A site built mostly of β-strands poses a twofold chemical problem. Its exposed backbone needs hydrogen-bond partners, while its aliphatic and aromatic side chains need a complementary surface to replace the water around them. The target here is a sialidase domain-containing protein from the PVC group, and the binder is an 80-residue miniprotein. All structures and changes in binding described below are computed by a model, and none is measured.

Target sequence: MTGFQRVNGHLAKLRDGRVLFSYGDRASDFGKKGLEAMTSADGGETWTEPVRLIDWNGLDGGYPSSVQRADGQILTAYYASTLPGDPPNSYKNYHMAVIVWDPARTFSK

Starting binder: EEIEIEGDISEEVVEAFAKALERVAEEYRKKGVKVDLDVFVDKGPDYTEIGRFKFDIENDEEFAKELIEKLMRILKKEDQ

Structure prediction before any mutation:
Amino acid sequence: MTGFQRVNGHLAKLRDGRVLFSYGDRASDFGKKGLEAMTSADGGETWTEPVRLIDWNGLDGGYPSSVQRADGQILTAYYASTLPGDPPNSYKNYHMAVIVWDPARTFSK
Amino acid sequence: EEIEIEGDISEEVVEAFAKALERVAEEYRKKGVKVDLDVFVDKGPDYTEIGRFKFDIENDEEFAKELIEKLMRILKKEDQ
Repeated sequence: MTGFQRVNGHLAKLRDGRVLFSYGDRASDFGKKGLEAMTSADGGETWTEPVRLIDWNGLDGGYPSSVQRADGQILTAYYASTLPGDPPNSYKNYHMAVIVWDPARTFSK
Repeated sequence: EEIEIEGDISEEVVEAFAKALERVAEEYRKKGVKVDLDVFVDKGPDYTEIGRFKFDIENDEEFAKELIEKLMRILKKEDQ
């Protein structure tokens, strides 16, 4: 049984054979919900430390989907119920957003 | 604020994303869903946000998942 405290993740295969796991994180770890990712170079047996990609300030969000572009950068789509500047716990601005990020830069730190 | 892009994301790439997002928006507008598409570049230290697709449907996780899957399928094809 799960509510919005646990957000489903998405698995994607990168061109170099790594598995990318992207997922939504509940507010319990940072006081705010957000999008995180990690990779595995051994088919899911071990994983990198998670990286926080983006914070959102709302009760509802997640269900990311990620794909690697031909240029090596990753597109990740996700949804959230608030925009920056909205009051917390607002449902008035449901939206889907797309971010672009470079896994080599992101996971090198 | 800076809207000029020098790195891996050019105006041509942003334009391609805008076309993909508009295609998804038009599909849902035909179904009577009010959608608002906003394409922009917002550089952060670890990512660049390139657009938002606001929709007028409350608390519908399955709808949001369907939208995400549809958008990613289109964007994957546009990348060739």

In the starting design, the binder's second strand pairs with the target's backbone from Tyr94 to Val100, and its second helix lies across the neighbouring side chains. Each mutant is made from, and compared with, the best design so far, called the current lead. Mutations always belong to the binder.

## Mutant 1: Asp42→Glu and Lys54→Gln

Asp42 lies in a loop with no persistent target contact, while Lys54, on the second strand, hydrogen-bonds to target Asn93. Together, these mutations push predicted binding upward, and both are kept. Glu42 remains uninvolved, and Gln54 leans against target Leu83. A neutral side chain may suit that greasy neighbour, but the two changes are not tested separately.

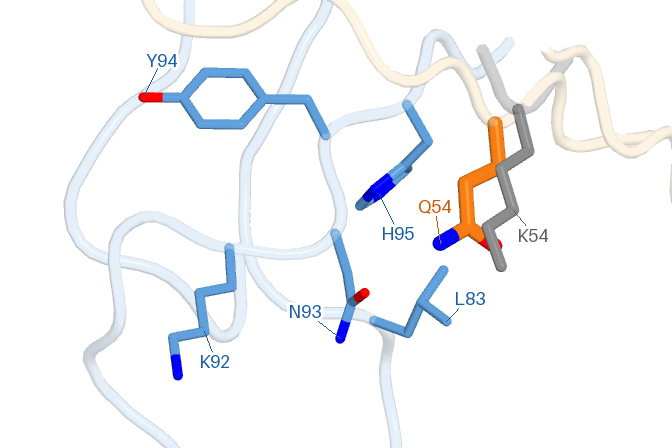
Lys54→Gln near target Leu83 and Asn93, with the old side chain in gray, the new one in orange and target residues in blue. Here and below, any dashes link polar atoms that lie close in one sampled model; the text follows the consensus of the predictions, so the two can differ.

## Mutant 2: Thr48→Gly and Arg52→Val

On the second strand, Thr48 pairs with the backbone of target Val100, and Arg52 rests against target Pro84 and His95. In sum, the prediction is a setback. The model cannot place this mutant reliably. Glycine may loosen the strand and valine may lack reach, though either could be responsible.

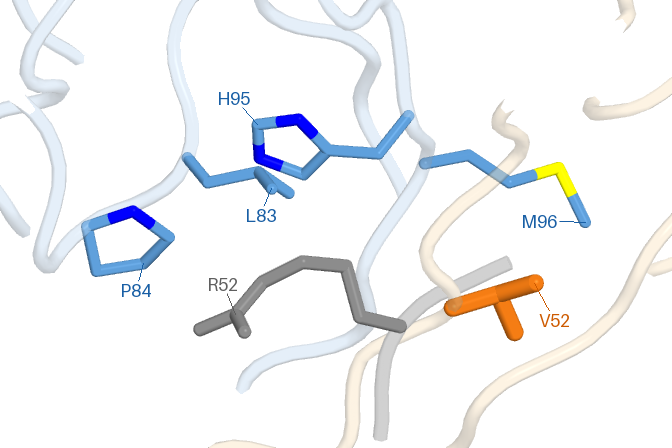
Arg52→Val beside target Leu83, Pro84 and His95.

## Mutant 3: Glu49→Val

Glu49, on the same strand, lies against target Ile99. Owing to this mutation, the modelled interaction is undermined. Val49 only grazes target Ile54, Val98 and Ile99, suggesting that glutamate's longer stem covers this patch better despite its charge.

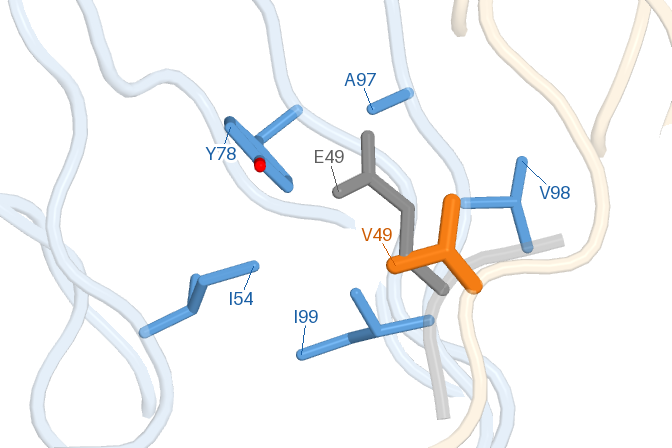
Glu49→Val beside target Ile54, Val98 and Ile99.

## Mutant 4: Phe55→Ile

Phe55, at the far end of the paired strand, bonds to the backbone of target Tyr94 and nestles against that residue and His95. With isoleucine here, predicted affinity falls sharply. No dependable arrangement of the complex emerges. A branched aliphatic group probably cannot replace a flat ring against these aromatic neighbours.

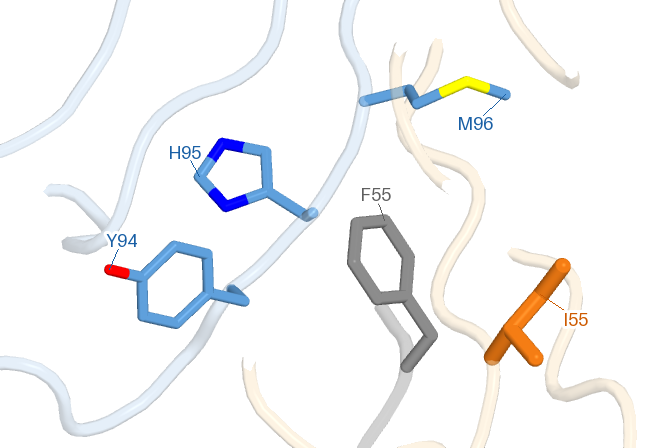
Phe55→Ile beside target Tyr94 and His95.

## Mutant 5: Asp60→Asn

Binder Asp60, in the second helix, has no lasting contact with the target. The computed verdict on Asp60→Asn is better, and it joins the lead. Asn60 settles against target Tyr94, plausibly because the amide keeps aspartate's shape while being easier to shield from water.

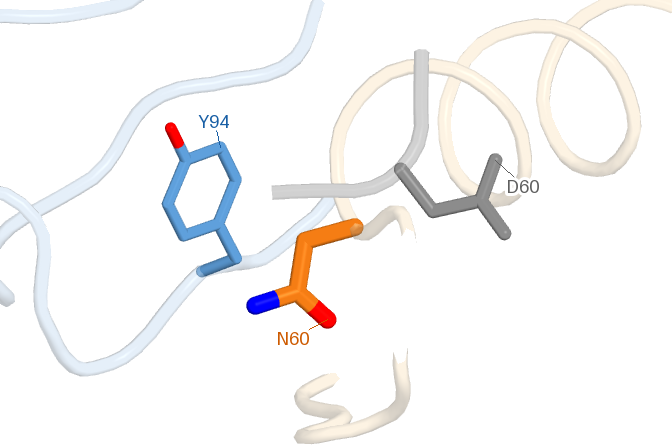
Asp60→Asn beside target Tyr94, with the old binder laid onto the new pose.

## Mutant 6: Lys76→Arg

Lys76, late in the second helix, touches target Val67. This mutant is expected to bind about as strongly as the current lead, so lysine stays. Arg76 keeps the contact and adds a hydrogen bond to the backbone of target Ser66, which may merely replace a bond to water.

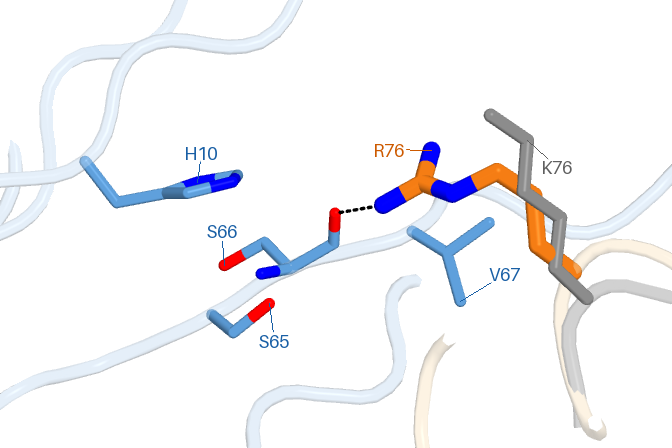
Lys76→Arg beside target Ser66 and Val67.

## Mutant 7: Thr48→Gly and Phe55→Leu

Thr48 and Phe55 hold opposite ends of the strand pairing, at target Val100 and Tyr94. These mutations drive predicted binding steeply downward. The binder's placement becomes uncertain. Loss of the ring would fit the Phe55→Ile result, but the glycine may also contribute.

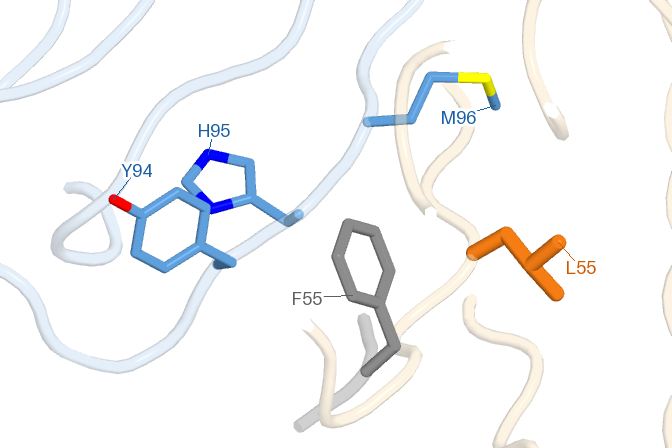
Phe55→Leu near target Tyr94 and His95, with the mutant laid onto the earlier design's pose.

## Mutant 8: Glu69→Arg and Leu71→Ala

In the second helix, binder Glu69 hydrogen-bonds to target Tyr63, and Leu71 touches target Met96. The pair amounts to a neutral change in the model and is not retained. The new arginine finds no regular partner, while Ala71 still reaches Met96. Neither original side chain seems essential, unless opposing effects cancel.

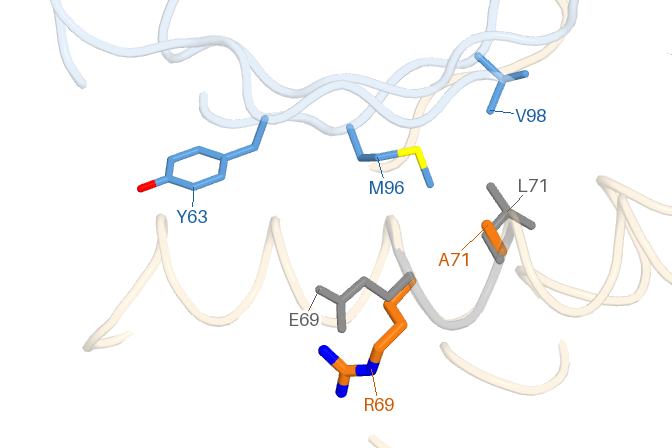
Glu69→Arg and Leu71→Ala near target Tyr63 and Met96.

## Mutant 9: Arg52→Leu

Arg52 extends from the paired strand across target Pro84 and His95. Through this mutation, the predicted interaction is weakened. Leu52 meets target Leu83 and His95 but misses Pro84. Binder Ile50 and Gly51 lose contacts with target Val98, and the Glu69 hydrogen bond to target Tyr63 disappears. Arginine's long, flat-tipped side chain may help keep the strand seated.

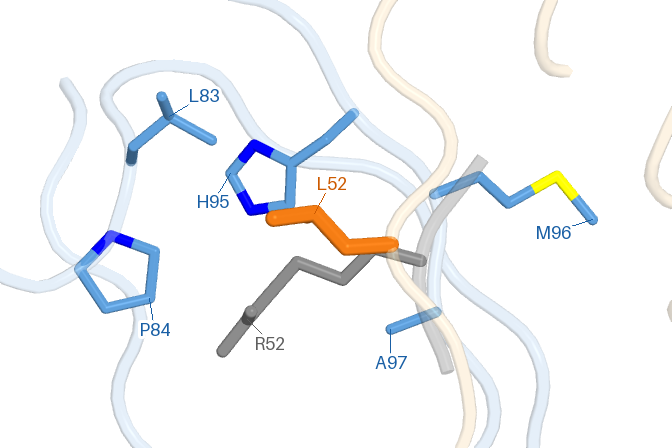
Arg52→Leu beside target Leu83, Pro84 and His95.

## Mutant 10: Ile68→Val

Ile68 projects from the second helix onto target Ala77, Tyr78, Tyr79 and Met96. With valine, computed affinity drops substantially. Val68 no longer reaches Tyr79, and losses elsewhere include the Gly51 backbone bond to target Val98 and the Asn60 contact with target Tyr94. Removing a single carbon apparently leaves a close-fitting patch underfilled.

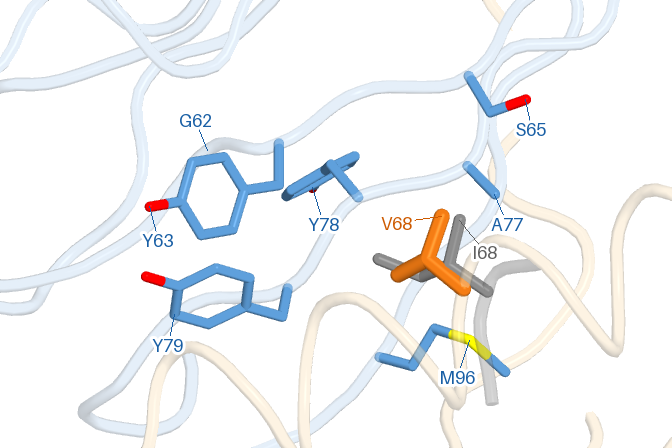
Ile68→Val among target Ala77, Tyr78, Tyr79 and Met96.

## Mutant 11: Glu61→Lys

Glu61, early in the second helix, hydrogen-bonds to target Tyr79 and sits near the like charge of target Asp60. The model's call on this charge reversal is worse. Lys61 forms a salt bridge with that aspartate and still touches Tyr79, but the hydrogen bond is gone. The new ion pair may not make up for it.

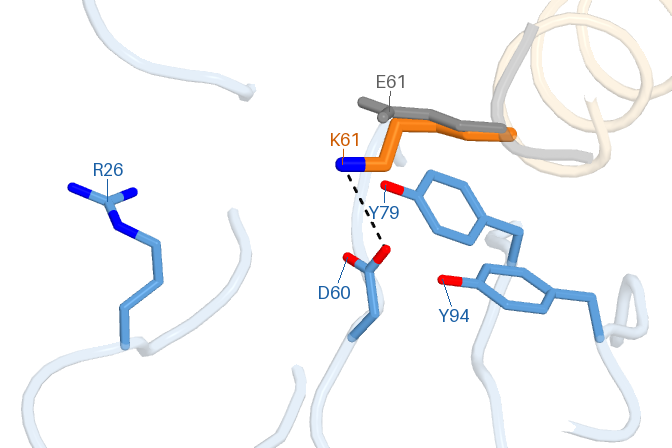
Glu61→Lys beside target Asp60 and Tyr79.

## Mutant 12: Phe17→Tyr

Phe17 reaches from the first helix to target Val98. This mutant is predicted to bind more strongly than the current lead and replaces it. Tyr17 hydrogen-bonds to target Arg69 and rests on target Leu75, although binder Glu69 leaves target Tyr63. The hydroxyl probably adds a polar anchor while the ring continues to cover nonpolar surface.

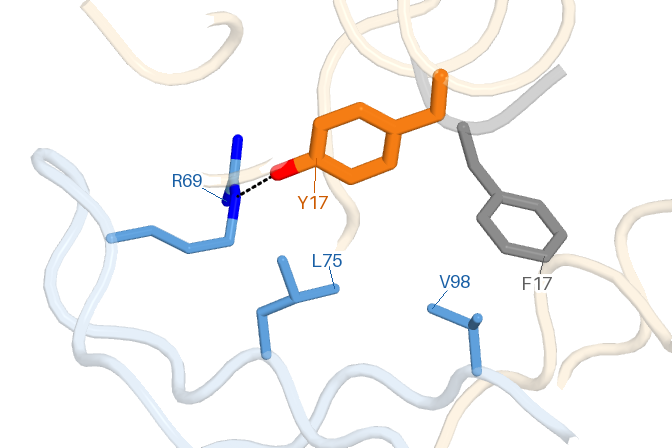
Phe17→Tyr beside target Arg69, Leu75 and Val98.

## Mutant 13: Ile50→Thr

Ile50, within the paired strand, bonds to the backbone of target Val98 and covers both Val98 and Val100. Threonine sends predicted binding far lower. Thr50 merely brushes target Val98 and Ile99, and binder Leu67 parts from target Met96. Both residues are β-branched, so the likely cause is lost hydrophobic bulk and a hydroxyl in greasy surroundings.

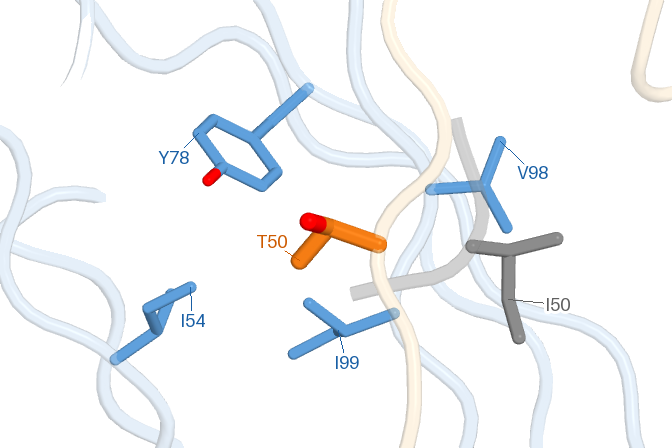
Ile50→Thr near target Val98 and Ile99, with the old binder laid onto the new pose.

## Mutant 14: Ile9→Tyr

Ile9, in a loop, sits against target Arg69 and Val100. Overall, the mutation is a computed setback. Tyr9 makes only glancing contact with target Gln73 and Val100, while binder Tyr17 gives up target Arg69 and Leu75 for Val98. The larger ring seems to fit poorly and disturb its neighbour.

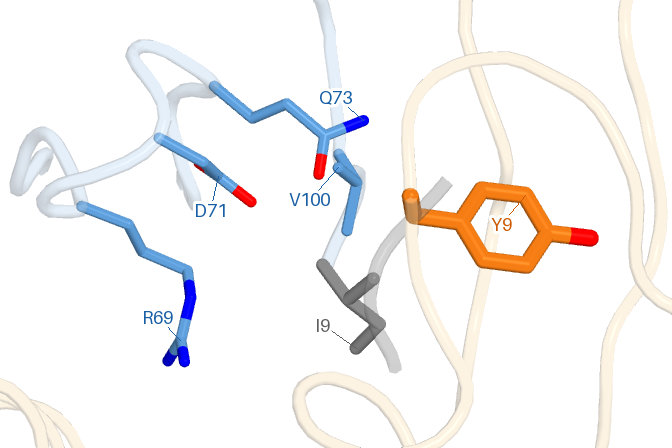
Ile9→Tyr beside target Arg69, Gln73 and Val100.

## Mutant 15: Asn60→Thr

Asn60 lies against target Tyr94 near the start of the second helix. With this substitution, the modelled interaction is severely undermined. Thr60 still touches Tyr94, while binder Gln54 loses target Leu83 and Tyr17 moves against target Arg69. These contacts hardly explain so large an effect, but being uncharged is evidently not enough at this position.

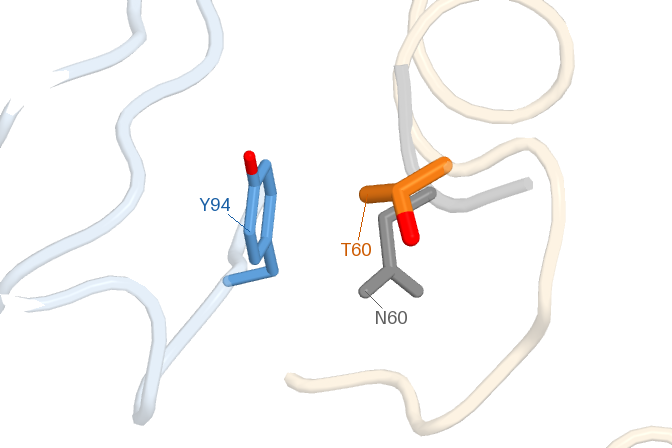
Asn60→Thr beside target Tyr94.

## Mutant 16: Pro45→Gln and Ile68→Trp

The loop residue Pro45 makes a backbone hydrogen bond to target Arg105, and Ile68 now contacts target Tyr63, Ala77, Tyr78, Tyr79 and Met96. With both mutations, predicted affinity falls a long way. The model finds no convincing way to seat the binder. Tryptophan may overfill the space, though the loss of proline could also matter.

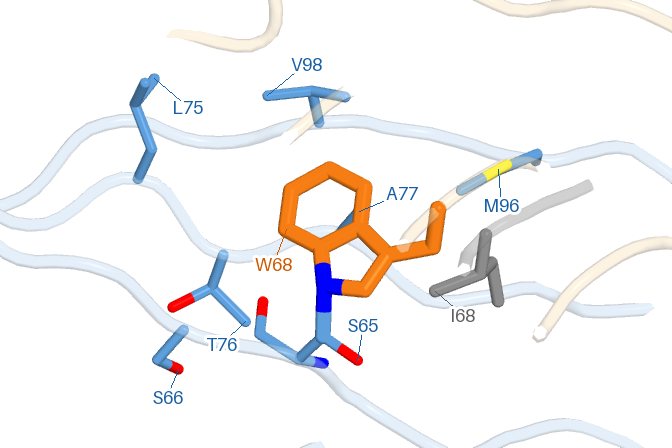
Ile68→Trp near target Ser65, Leu75, Ala77 and Met96.

## Mutant 17: Gly51→Val

Gly51 contributes only a backbone hydrogen bond to target Val98. The prediction for Gly51→Val comes out better, and it is carried forward. Val51 keeps that bond and adds side-chain contact with Val98, while binder Gln54 gains target His95. Valine favors β-strand geometry, so it probably steadies the strand as well as filling space.

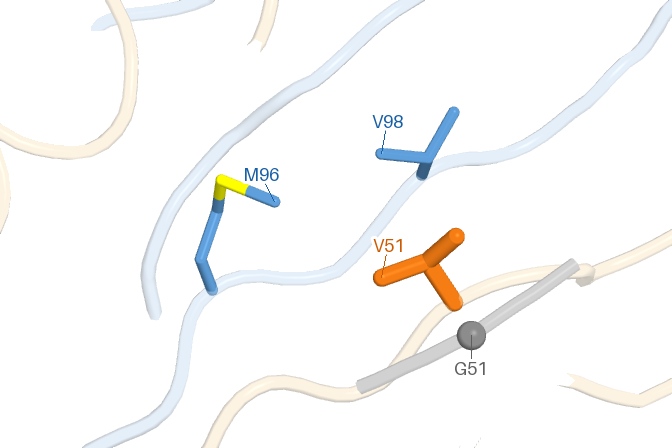
Gly51→Val beside target Met96 and Val98.

## Mutant 18: Arg52→Tyr and Asn60→Asp

Arg52 spans target Leu83, Pro84 and His95, and Asn60 touches target Tyr94. This mutant is expected to bind far less strongly than the current lead. Tyr52 contacts target Pro84 and Ala97, the restored aspartate disengages, and binder Ile50 slips from target Val98 to Ile99. Undoing the earlier gain at position 60 probably contributes, and tyrosine may displace the strand.

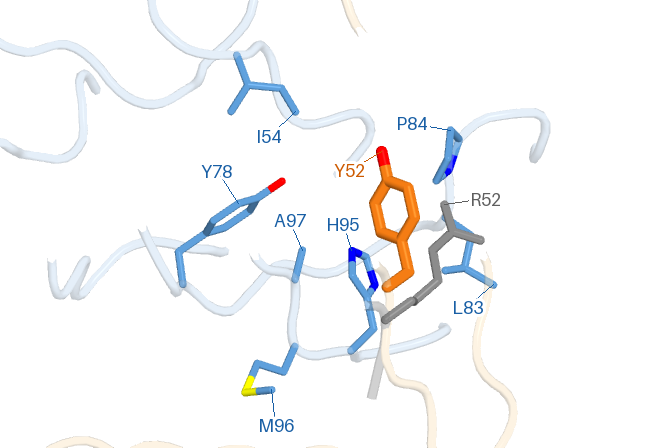
Arg52→Tyr among target Leu83, Pro84, His95 and Ala97.

## Mutant 19: Asn59→Lys and Glu69→Asp

Neither binder Asn59, in a loop, nor Glu69, in the second helix, now holds a consistent target contact. These mutations push computed binding strongly downward. Lys59 skims target Tyr94 and Asp69 hydrogen-bonds to target Tyr63, but the whole binder shifts. Its Tyr47 leaves target Ile54 and Ile99, and its Thr48 unpairs from target Val100. That slippage likely outweighs the new contacts, whichever mutation causes it.

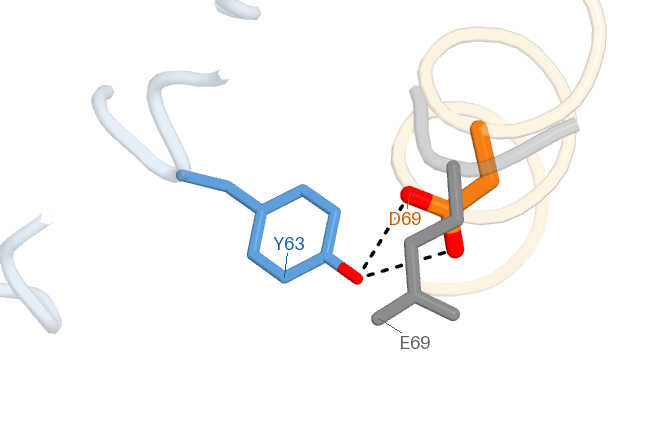
Glu69→Asp beside target Tyr63.

## What the target asks of a binder

The best design is mutant 17, which carries Phe17→Tyr, Asp42→Glu, Gly51→Val, Lys54→Gln and Asp60→Asn. It is predicted to bind far better than the starting design, with a confidently modelled interface.

Final binder: EEIEIEGDISEEVVEAYAKALERVAEEYRKKGVKVDLDVFVEKGPDYTEIVRFQFDIENNEEFAKELIEKLMRILKKEDQ

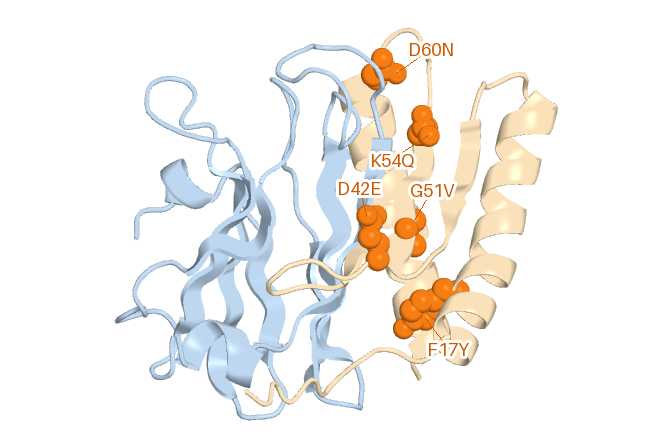
The final complex, with the target in pale blue, the binder in pale orange and side chains that differ from the start as orange spheres.

The predictions favor a binder strand that stays paired with target Tyr94, Met96, Val98 and Val100. Along it, they prefer aliphatic side chains at binder positions 50 and 51, the reach of Glu49 and Arg52, and the aromatic ring of Phe55.

In the second helix, they favor isoleucine at binder position 68 over target Ala77, Tyr79 and Met96, asparagine at 60 against target Tyr94, and glutamate over lysine at 61. Lysine and arginine serve about equally at 76. Target Arg69 is well met by the compact Ile9 and the hydroxyl of Tyr17. Binder Met72 and Asp79 also make contacts throughout, but neither is varied.

The predictions argue against shrinking or adding polarity to the hydrophobic anchors, crowding position 9, and pursuing new hydrogen bonds or salt bridges at the expense of existing contacts, especially those of the paired strand.